# Editing a minibinder against a YdeI/OmpD-associated protein

Target sequence: MSNYISFIGKVVPMAWGDSTYTVLPLPDEVMQELGKQGAKRVEGEINDHPINLALTKAPVIDQTFLYAGKTLLKECDITPGEDVEVRLRKADPNDVETPADVAQALRAAGKTDLWNALTPGRQRGLLHQIQAAKRAETRKKRIAALIKELGP

Starting binder sequence: QIEEIKREIREFMKILLRNNDARDYDKEDLAFEVYNEVLEDFDVPEVDLEKIFPMVVEFLDDYFR

Folding the sequences together gives this model.
């Protein structure tokens, strides 16, 4: 049986510097439980939509939070200020899900080992930018750029 | 450690943006992606967090200029 933690959360504004960001703060008991486990990432669902997100901290807010930017708000059908259903558990930080088209491009270029030598965080950052592409043409361009930058 | 973090930020942005128009990116999402990657790669004390995120934003502002 999976040990998911469930709670009702709310995406709220967080002023930081000259900007305001949207974040989903964790309740204290959830933050404490994940802290006991040494969690740095969580996996689960927000409004029944799957998520895998870093736990984030900032000096301007006491709570650990999930960054809820435009991509997350759209993918999870979130309206800031409204209640959202959250189910989450500690994720393996080394388990980076690589999309099939990216994995195929890496194999075709013989660069899977170079990709695997990157840190999990760098892999996720690069995949996020590929996933954030609005058009298929842009996505293909970003995959090609990744392959080119991995060397030689 | 700060100089290592600056180097990491620059190198990550180089990979992300080299062959793409910077306007195709959501700046706030990119800022948090870079910020979270720094926190995963470096053991940053909580008191130093106030230095890291503004640094990321500054580098993005320079790149988007």
């Amino acid at each position: 049986m999976s040990n998911y933690i469930s709670f009702i959360g709310k995406v709220v504004p967080m002023a930081w510097g000259d900007s305001t960001y949207t974040v989903l703060p964790l309740p204290d008991e959830v933050m404490q439980e994940l802290g006991k486990q040494g969690a740095k990432r969580v996996e689960g669902e927000i409004n029944d939509h799957p998520i895998n997100l870093a736990l984030t901290k900032a000096p301007v807010i006491d709570q650990t939070f999930l960054y809820a930017g435009k991509t997350l708000l759209k993918e999870c059908d979130i309206t800031p200020g409204e209640d959202v259903e959250v189910r989450l558990r500690k994720a393996d930080p080394n388990d980076v899900e690589t999309p099939a088209d990216v994995a195929q491009a890496l194999r075709a270029a013989g660069k899977t080992d170079l990709w695997n030598a990157l840190t999990p965080g760098r892999q996720r950052g690069l995949l996020h930018q590929i996933q954030a592409a609005k058009r298929a043409e842009t996505r293909k361009k970003r995959i090609a750029a990744l392959i080119k930058e991995l060397g030689p | 450690q700060i100089e290592e973090i600056k180097r990491e930020i620059r190198e990550f942005m180089k990979i992300l943006l080299r062959n793409n128009d910077a306007r195709d990116y959501d700046k706030e999402d990119l800022a948090f992606e870079v910020y979270n990657e720094v926190l995963e790669d470096f053991d940053v004390p909580e008191v130093d967090l106030e230095k890291i995120f503004p640094m990321v934003v500054e580098f993005l502002d320079d790149y988007f200029r």

The target was a protein annotated as bacteriocin-protection, YdeI or OmpD-associated, or possibly one domain of it, and the binder was a three-helix design of 65 residues. Every structure and every change in binding described here was computed, not measured.

In the starting model, binder helix 2 lay across the target's strands, setting F32 among target W16, Y21, T56, F65 and Y67, while binder D29 hydrogen-bonded to target Y67 and T71. Binder helix 3 met target W16, Y21 and the loop bearing K57 and P59. Binder helix 1 and the following loop faced a helical region that included target R122, L126, Q129, R142 and E149.

Each mutant was built on, and compared with, the best design so far, called the incumbent. Residues below belong to the binder unless marked as the target's.

## N19G/N20A/V57K

In the loop after helix 1, N19 had grazed target K141 and A145, and N20 target R142. V57, in helix 3, had just reached target Y21.

Predicted binding surpassed that of the starting design, and this mutant became the incumbent. K57 hydrogen-bonded to target Y21, both new loop residues brushed target Q129, and D24 gained a salt bridge to target R142. Smaller side chains may have let the loop resettle, but their effect could not be separated from the lysine's.

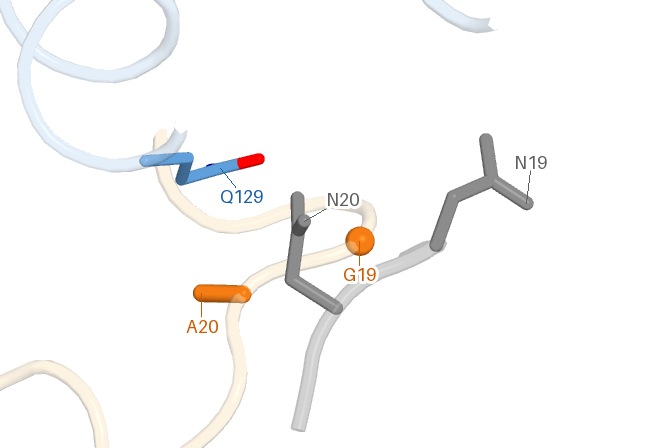
N19G/N20A near target Q129, with the old binder laid onto the new pose, old side chains in gray, new ones in orange and target residues in blue. Dashes in these pictures mark polar contacts in a single prediction; only those that persist from model to model count as bonds in the text.

## E28D/F32D/E40S/E50P

F32 had occupied the aromatic patch on the target's strands, with E28 against target Y21 and E50 against target P59. E40 had made a backbone hydrogen bond to target K40 and a salt bridge to target R124.

The computed effect on binding was strongly unfavorable, and the binder could not be placed reliably. A carboxylate is costly to bury among aromatic rings, and proline can disrupt a helix, so F32D and E50P were both plausible causes.

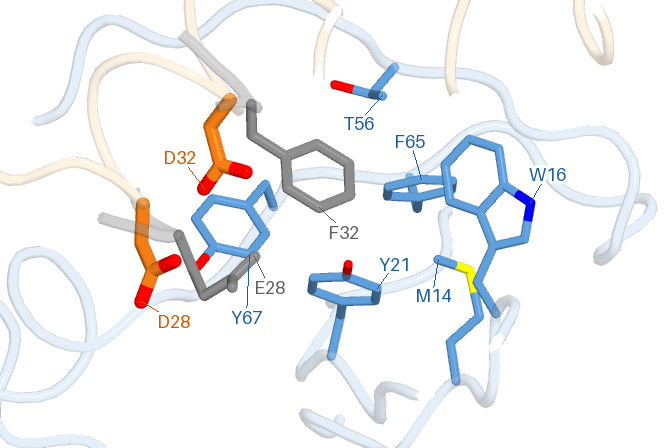
F32D/E28D laid onto the earlier design's pose, with target M14, W16, Y21, T56, F65 and Y67.

## R18I/D29Q/E40R

R18, in the loop, had paired with target E149, and E40 with target R124. D29 had hydrogen-bonded to target Y67 and T71 and to the backbone of target K70 and T71.

These edits made predicted binding much weaker. Q29 still touched target Y67 but lost the hydrogen bonds, which probably depended on aspartate's short reach and charge. R40 met target P93 and brought positive charge near target R124, another possible penalty.

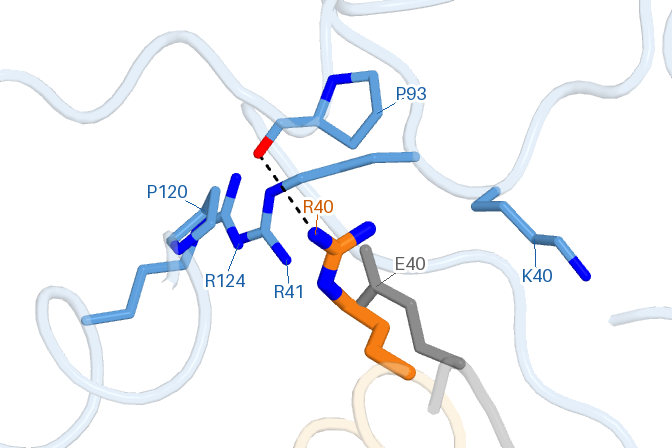
E40R with target K40, R41, P93, P120 and R124.

## L16Q/D24T/F32L/E40D

L16, in helix 1, had skimmed target G121 and R122, while D24 had touched target A132 and paired with target R142. F32 had sat in the aromatic patch, and E40 beside target K40 and R124.

The modelled grip loosened sharply, leaving no dependable bound arrangement. Leucine is hydrophobic but lacks a flat ring, so the patch may have needed aromatic shape, although the other edits could also have been responsible.

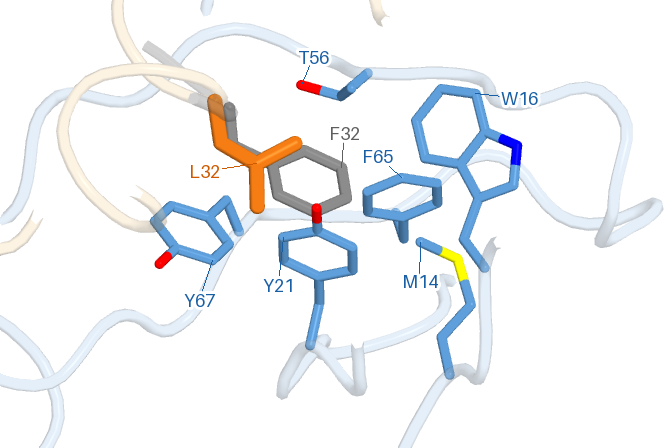
F32L with target M14, W16, Y21, T56, F65 and Y67.

## D24Y/E37K/E40Q

Each replaced acid had formed a salt bridge: D24 with target R142, and E37 and E40, in helix 2, with target R124.

This mutant was a weaker predicted hit than the incumbent. Y24 found no lasting partner, K37 lay against target R124, and Q40 made only glancing contacts. Withdrawing negative charge from an arginine-rich surface plausibly contributed, though no single bridge was shown to be necessary.

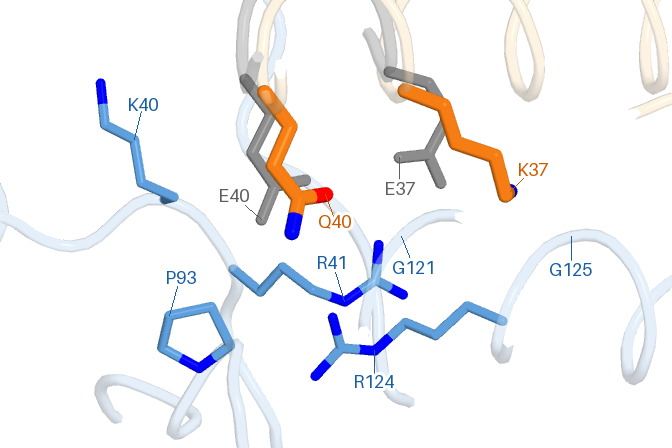
E40Q/E37K with target K40, R41, P93, G121, R124 and G125.

## D24E/E37N

D24 had engaged target A132 and R142, while E37 had rested on target G121 and paired with target R124.

Predicted binding trailed that of the incumbent. E24 held no steady contact, and N37 only brushed target G121. Losing both salt bridges together was a likely reason; in this setting, keeping the charge at position 24 did not keep its partner.

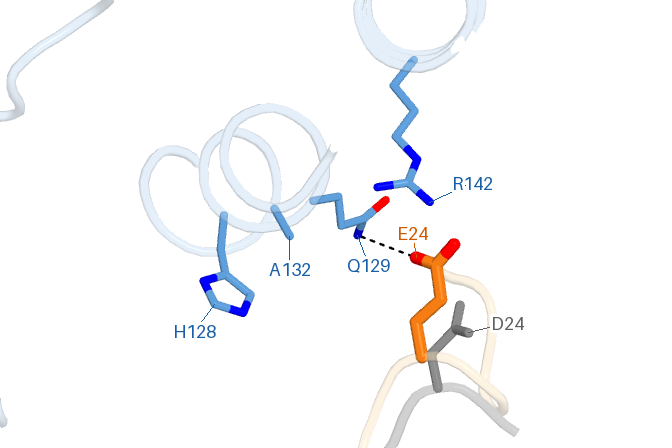
D24E with target H128, Q129, A132 and R142.

## E40I/D41E

At the end of helix 2, E40 had bonded to target K40 and R124, whereas D41 had no persistent contact in the incumbent.

The computed effect was favorable, and both edits were carried forward. I40 gave up the salt bridge and leaned against target K40, while E41 stayed unengaged. Elsewhere, E46 paired with target K57, and L49 reached target A58. Isoleucine may have suited the hydrocarbon stem of target K40, since even charged residues offer nonpolar surface.

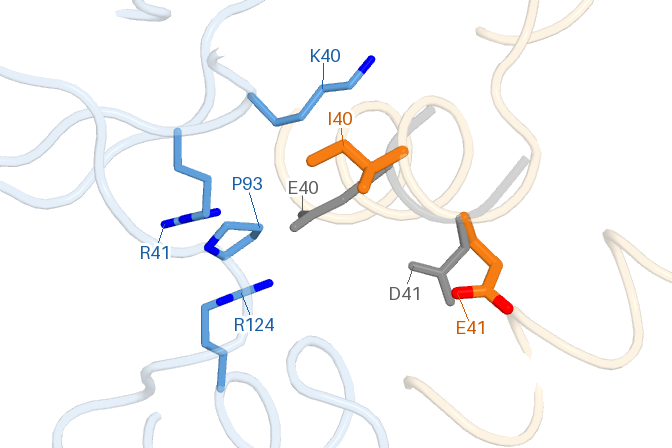
E40I/D41E with target K40, R41, P93 and R124.

## L16I/E28D

L16 had touched target G121 and made a backbone hydrogen bond to target R122. E28, early in helix 2, had rested against target Y21.

The pair made predicted binding stronger and joined the incumbent. I16 still touched target G121, though without the hydrogen bond, and D28 still met target Y21. Neighboring D29 gained a backbone hydrogen bond to target Y67. Helix 2 may have seated better, but the edited residues' own contacts did not explain the gain.

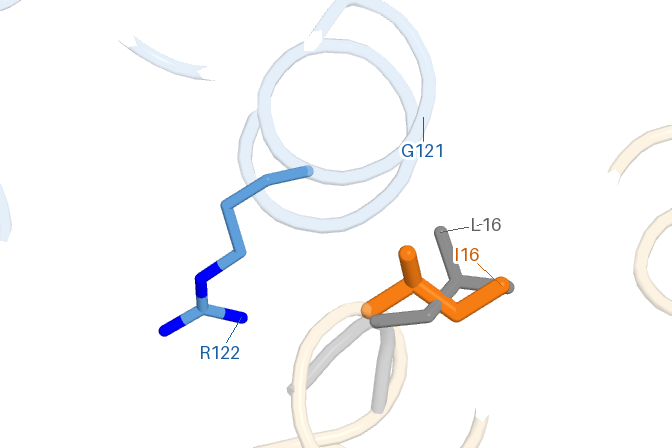
L16I with target G121 and R122.

## D24W/D29W

D24 had contacted target H128, A132 and R142. D29 had held its hydrogen-bond network around target Y67, K70 and T71.

The modelled grip loosened. W24 lay against target Q129, R142 and A145, and W29 against target Y67, G125 and H128. Both large rings found surface to cover, but this apparently did not repay the lost salt bridge and hydrogen bonds.

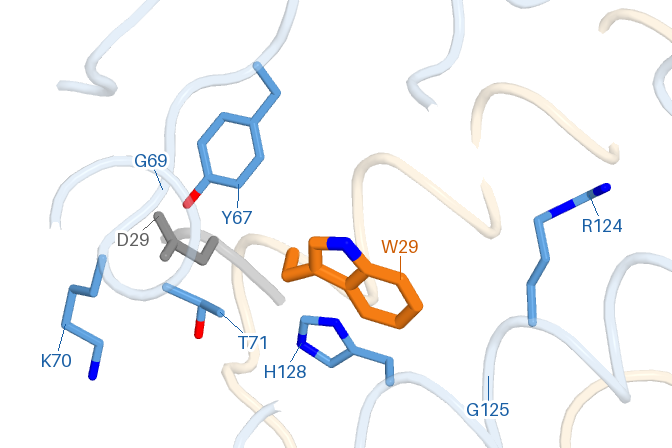
D29W with target Y67, G69, K70, T71, R124, G125 and H128.

## K6R/I15L/R18L/D24E

In helix 1, K6 had no regular partner and I15 had contacted target R122. R18 had paired with target E149 but sat near the like charge of target R122. D24 had engaged target H128, A132 and R142.

This mutant was a stronger predicted hit and became the incumbent. L15 nestled against target R122, L126 and E149, and L18 against target L126, A145 and E149. R6 remained free, and E24, unlike in D24E/E37N, kept the bridge to target R142. Better nonpolar coverage and less repulsion offered a reasonable explanation, though no edit was isolated. R18I had also removed the arginine, in a much poorer mutant whose other edits may have masked any benefit.

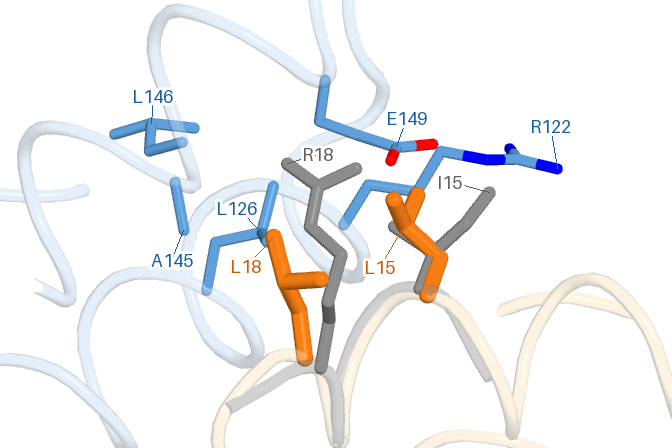
R18L/I15L with target R122, L126, A145, L146 and E149, the old binder laid onto the new pose.

## F12Q/E50D

F12, in helix 1, had covered target G121 and R122. E50, in helix 3, had touched target P59.

Predicted binding fell behind that of the incumbent. Q12 hydrogen-bonded to the backbone of target G121, D50 did so to target W16, and new salt bridges formed along helix 1. However, L18 lost target L126, and Y25 lost target H128. The added polar contacts were perhaps worth less than the packing they replaced.

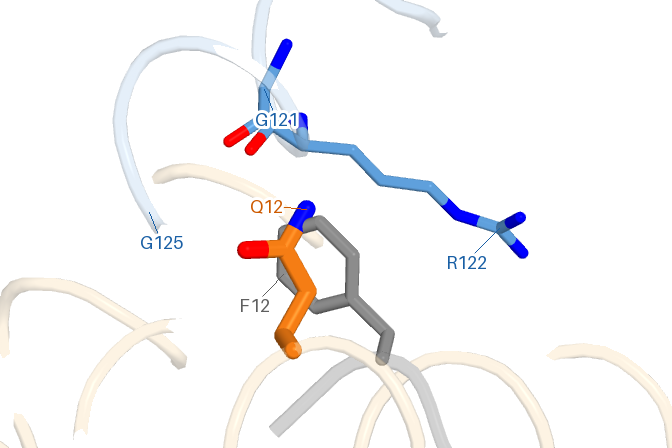
F12Q with target G121, R122 and G125.

## K14R/E50D

K14, in helix 1, had made no sustained contact, and E50 had lain against target P59.

The computed effect was essentially neutral, so the incumbent stayed. R14 paired with target E149, but E11 also came near that acid, and D50 scarcely reached target P59. These changes may have been small or offsetting. The result pointed toward F12Q as the previous mutant's likelier liability.

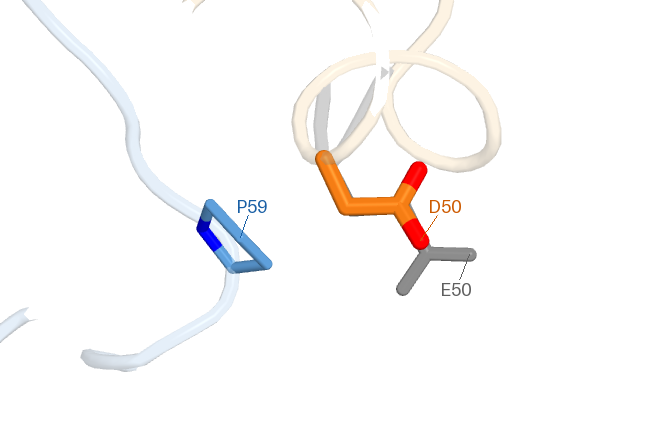
E50D with target P59.

## A20Y/D26Y/F32K

In the loop, A20 had grazed target Q129 and R142, and D26 had paired with target K70. F32 had filled the aromatic patch.

These edits made predicted binding far weaker, and no trustworthy pose emerged. As with F32D, burying a charge in the patch was a likely cost. Crowding the loop or removing the partner of target K70 could have added to it.

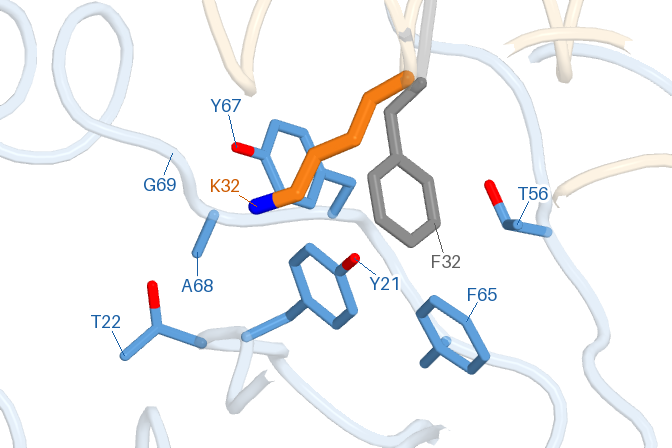
F32K laid onto the earlier design's pose, with target Y21, T22, T56, F65, Y67, A68 and G69.

## F12Q/K14R/E33L

F12 had rested on target G121 and R122, K14 had been unengaged, and E33, in helix 2, had just brushed target H128.

The modelled grip slackened. L33 now pressed against target H128, R14 paired with target E149, and Q12 bonded to the backbone of target G121, but L18 again lost target L126. That repeated loss suggested that the F12 ring helped seat this part of the binder.

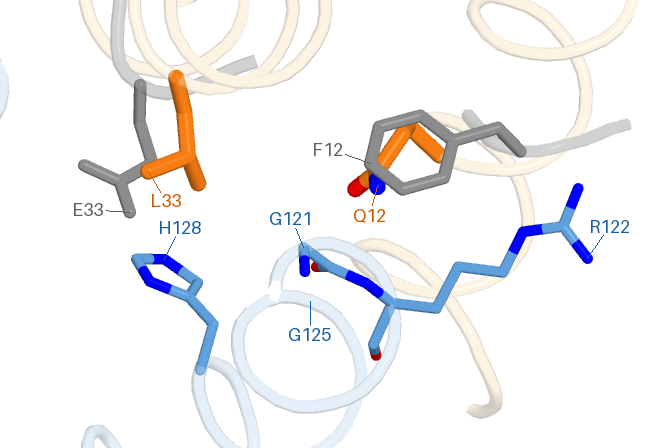
F12Q/E33L with target G121, R122, G125 and H128.

## F32H/E37A

F32 had spanned the aromatic patch, and E37 had formed salt bridges with target R41 and R124.

This mutant was a comparable predicted hit to the incumbent and was not adopted. H32 kept target W16, Y21 and Y67 but lost target T56 and F65, while A37 had no stable contact. Histidine's flat ring may have preserved what aspartate, leucine and lysine could not. The E37 bridges appeared dispensable, at least in this pairing.

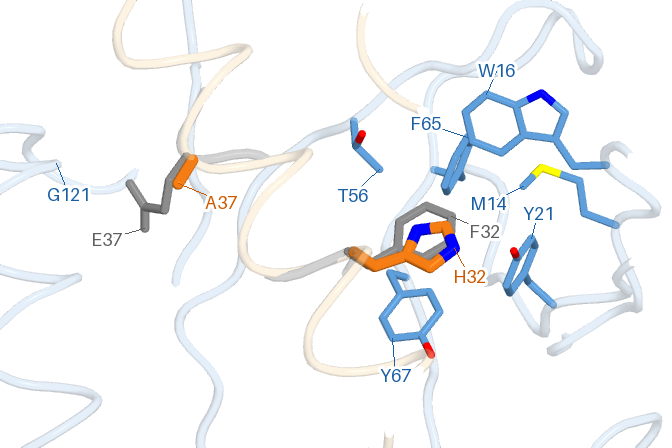
F32H/E37A with target M14, W16, Y21, T56, F65, Y67 and G121.

## D28E/Y35R/E46D/F53Y

In helix 2, D28 had touched target Y21, and Y35 had lain against target W16 and T56 while bonding to the backbone of target K57. In helix 3, E46 had paired with target K57, and F53 had met target W16 and Y21.

Predicted binding trailed that of the incumbent. Many contacts survived, and R35 and Y53 added hydrogen bonds to target T56 and Y21, respectively. But E28 made only faint contact, and positions 32 and 35 both lost their packing against target T56. A less snug fit was plausible, though it could not be pinned on one edit.

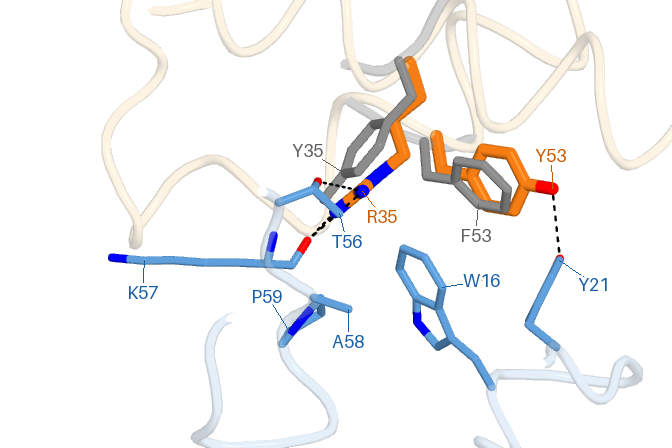
Y35R/F53Y with target W16, Y21, T56, K57, A58 and P59.

## The resulting design

The best design was the incumbent established by K6R/I15L/R18L/D24E, which also carried N19G/N20A/V57K, E40I/D41E and L16I/E28D. It was predicted to bind far better than the starting binder, and its interface was modelled with confidence.

Final binder sequence: QIEEIRREIREFMKLILLGADAREYDKDDLAFEVYNEVLIEFDVPEVDLEKIFPMVKEFLDDYFR

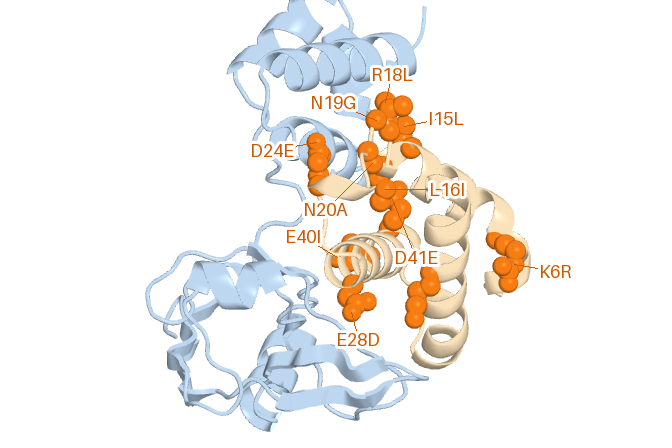
The whole final complex, with the target in pale blue, the binder in pale orange and side chains that differ from the start as orange spheres.

## What this target wanted from a binder

Because edits always came in groups, preferences at single positions remained inferences. At the center, the predictions favored a flat ring at position 32 against target W16, Y21 and Y67, supported by Y35 and F53. Alongside it they favored aspartate at 29, hydrogen-bonded to target Y67, K70 and T71.

On the target's helical region, they favored nonpolar side chains: phenylalanine at 12 over target G121 and R122, isoleucine at 16, and leucines at 15 and 18 around target L126, followed by small residues at 19 and 20.

Around the rim, the favored design placed acids at 24, 26 and 46 opposite target R142, K70 and K57, respectively. It also set isoleucine at 40 against target K40 and R41, and aspartate at 28 and lysine at 57 beside target Y21.

The predictions disfavored mutants with a charged or aliphatic residue at 32, a larger residue at 29, glutamine at 12, or several rim salt bridges lost together. Extra hydrogen bonds and salt bridges brought no predicted benefit in the mutants that gave up packing around target L126 or T56.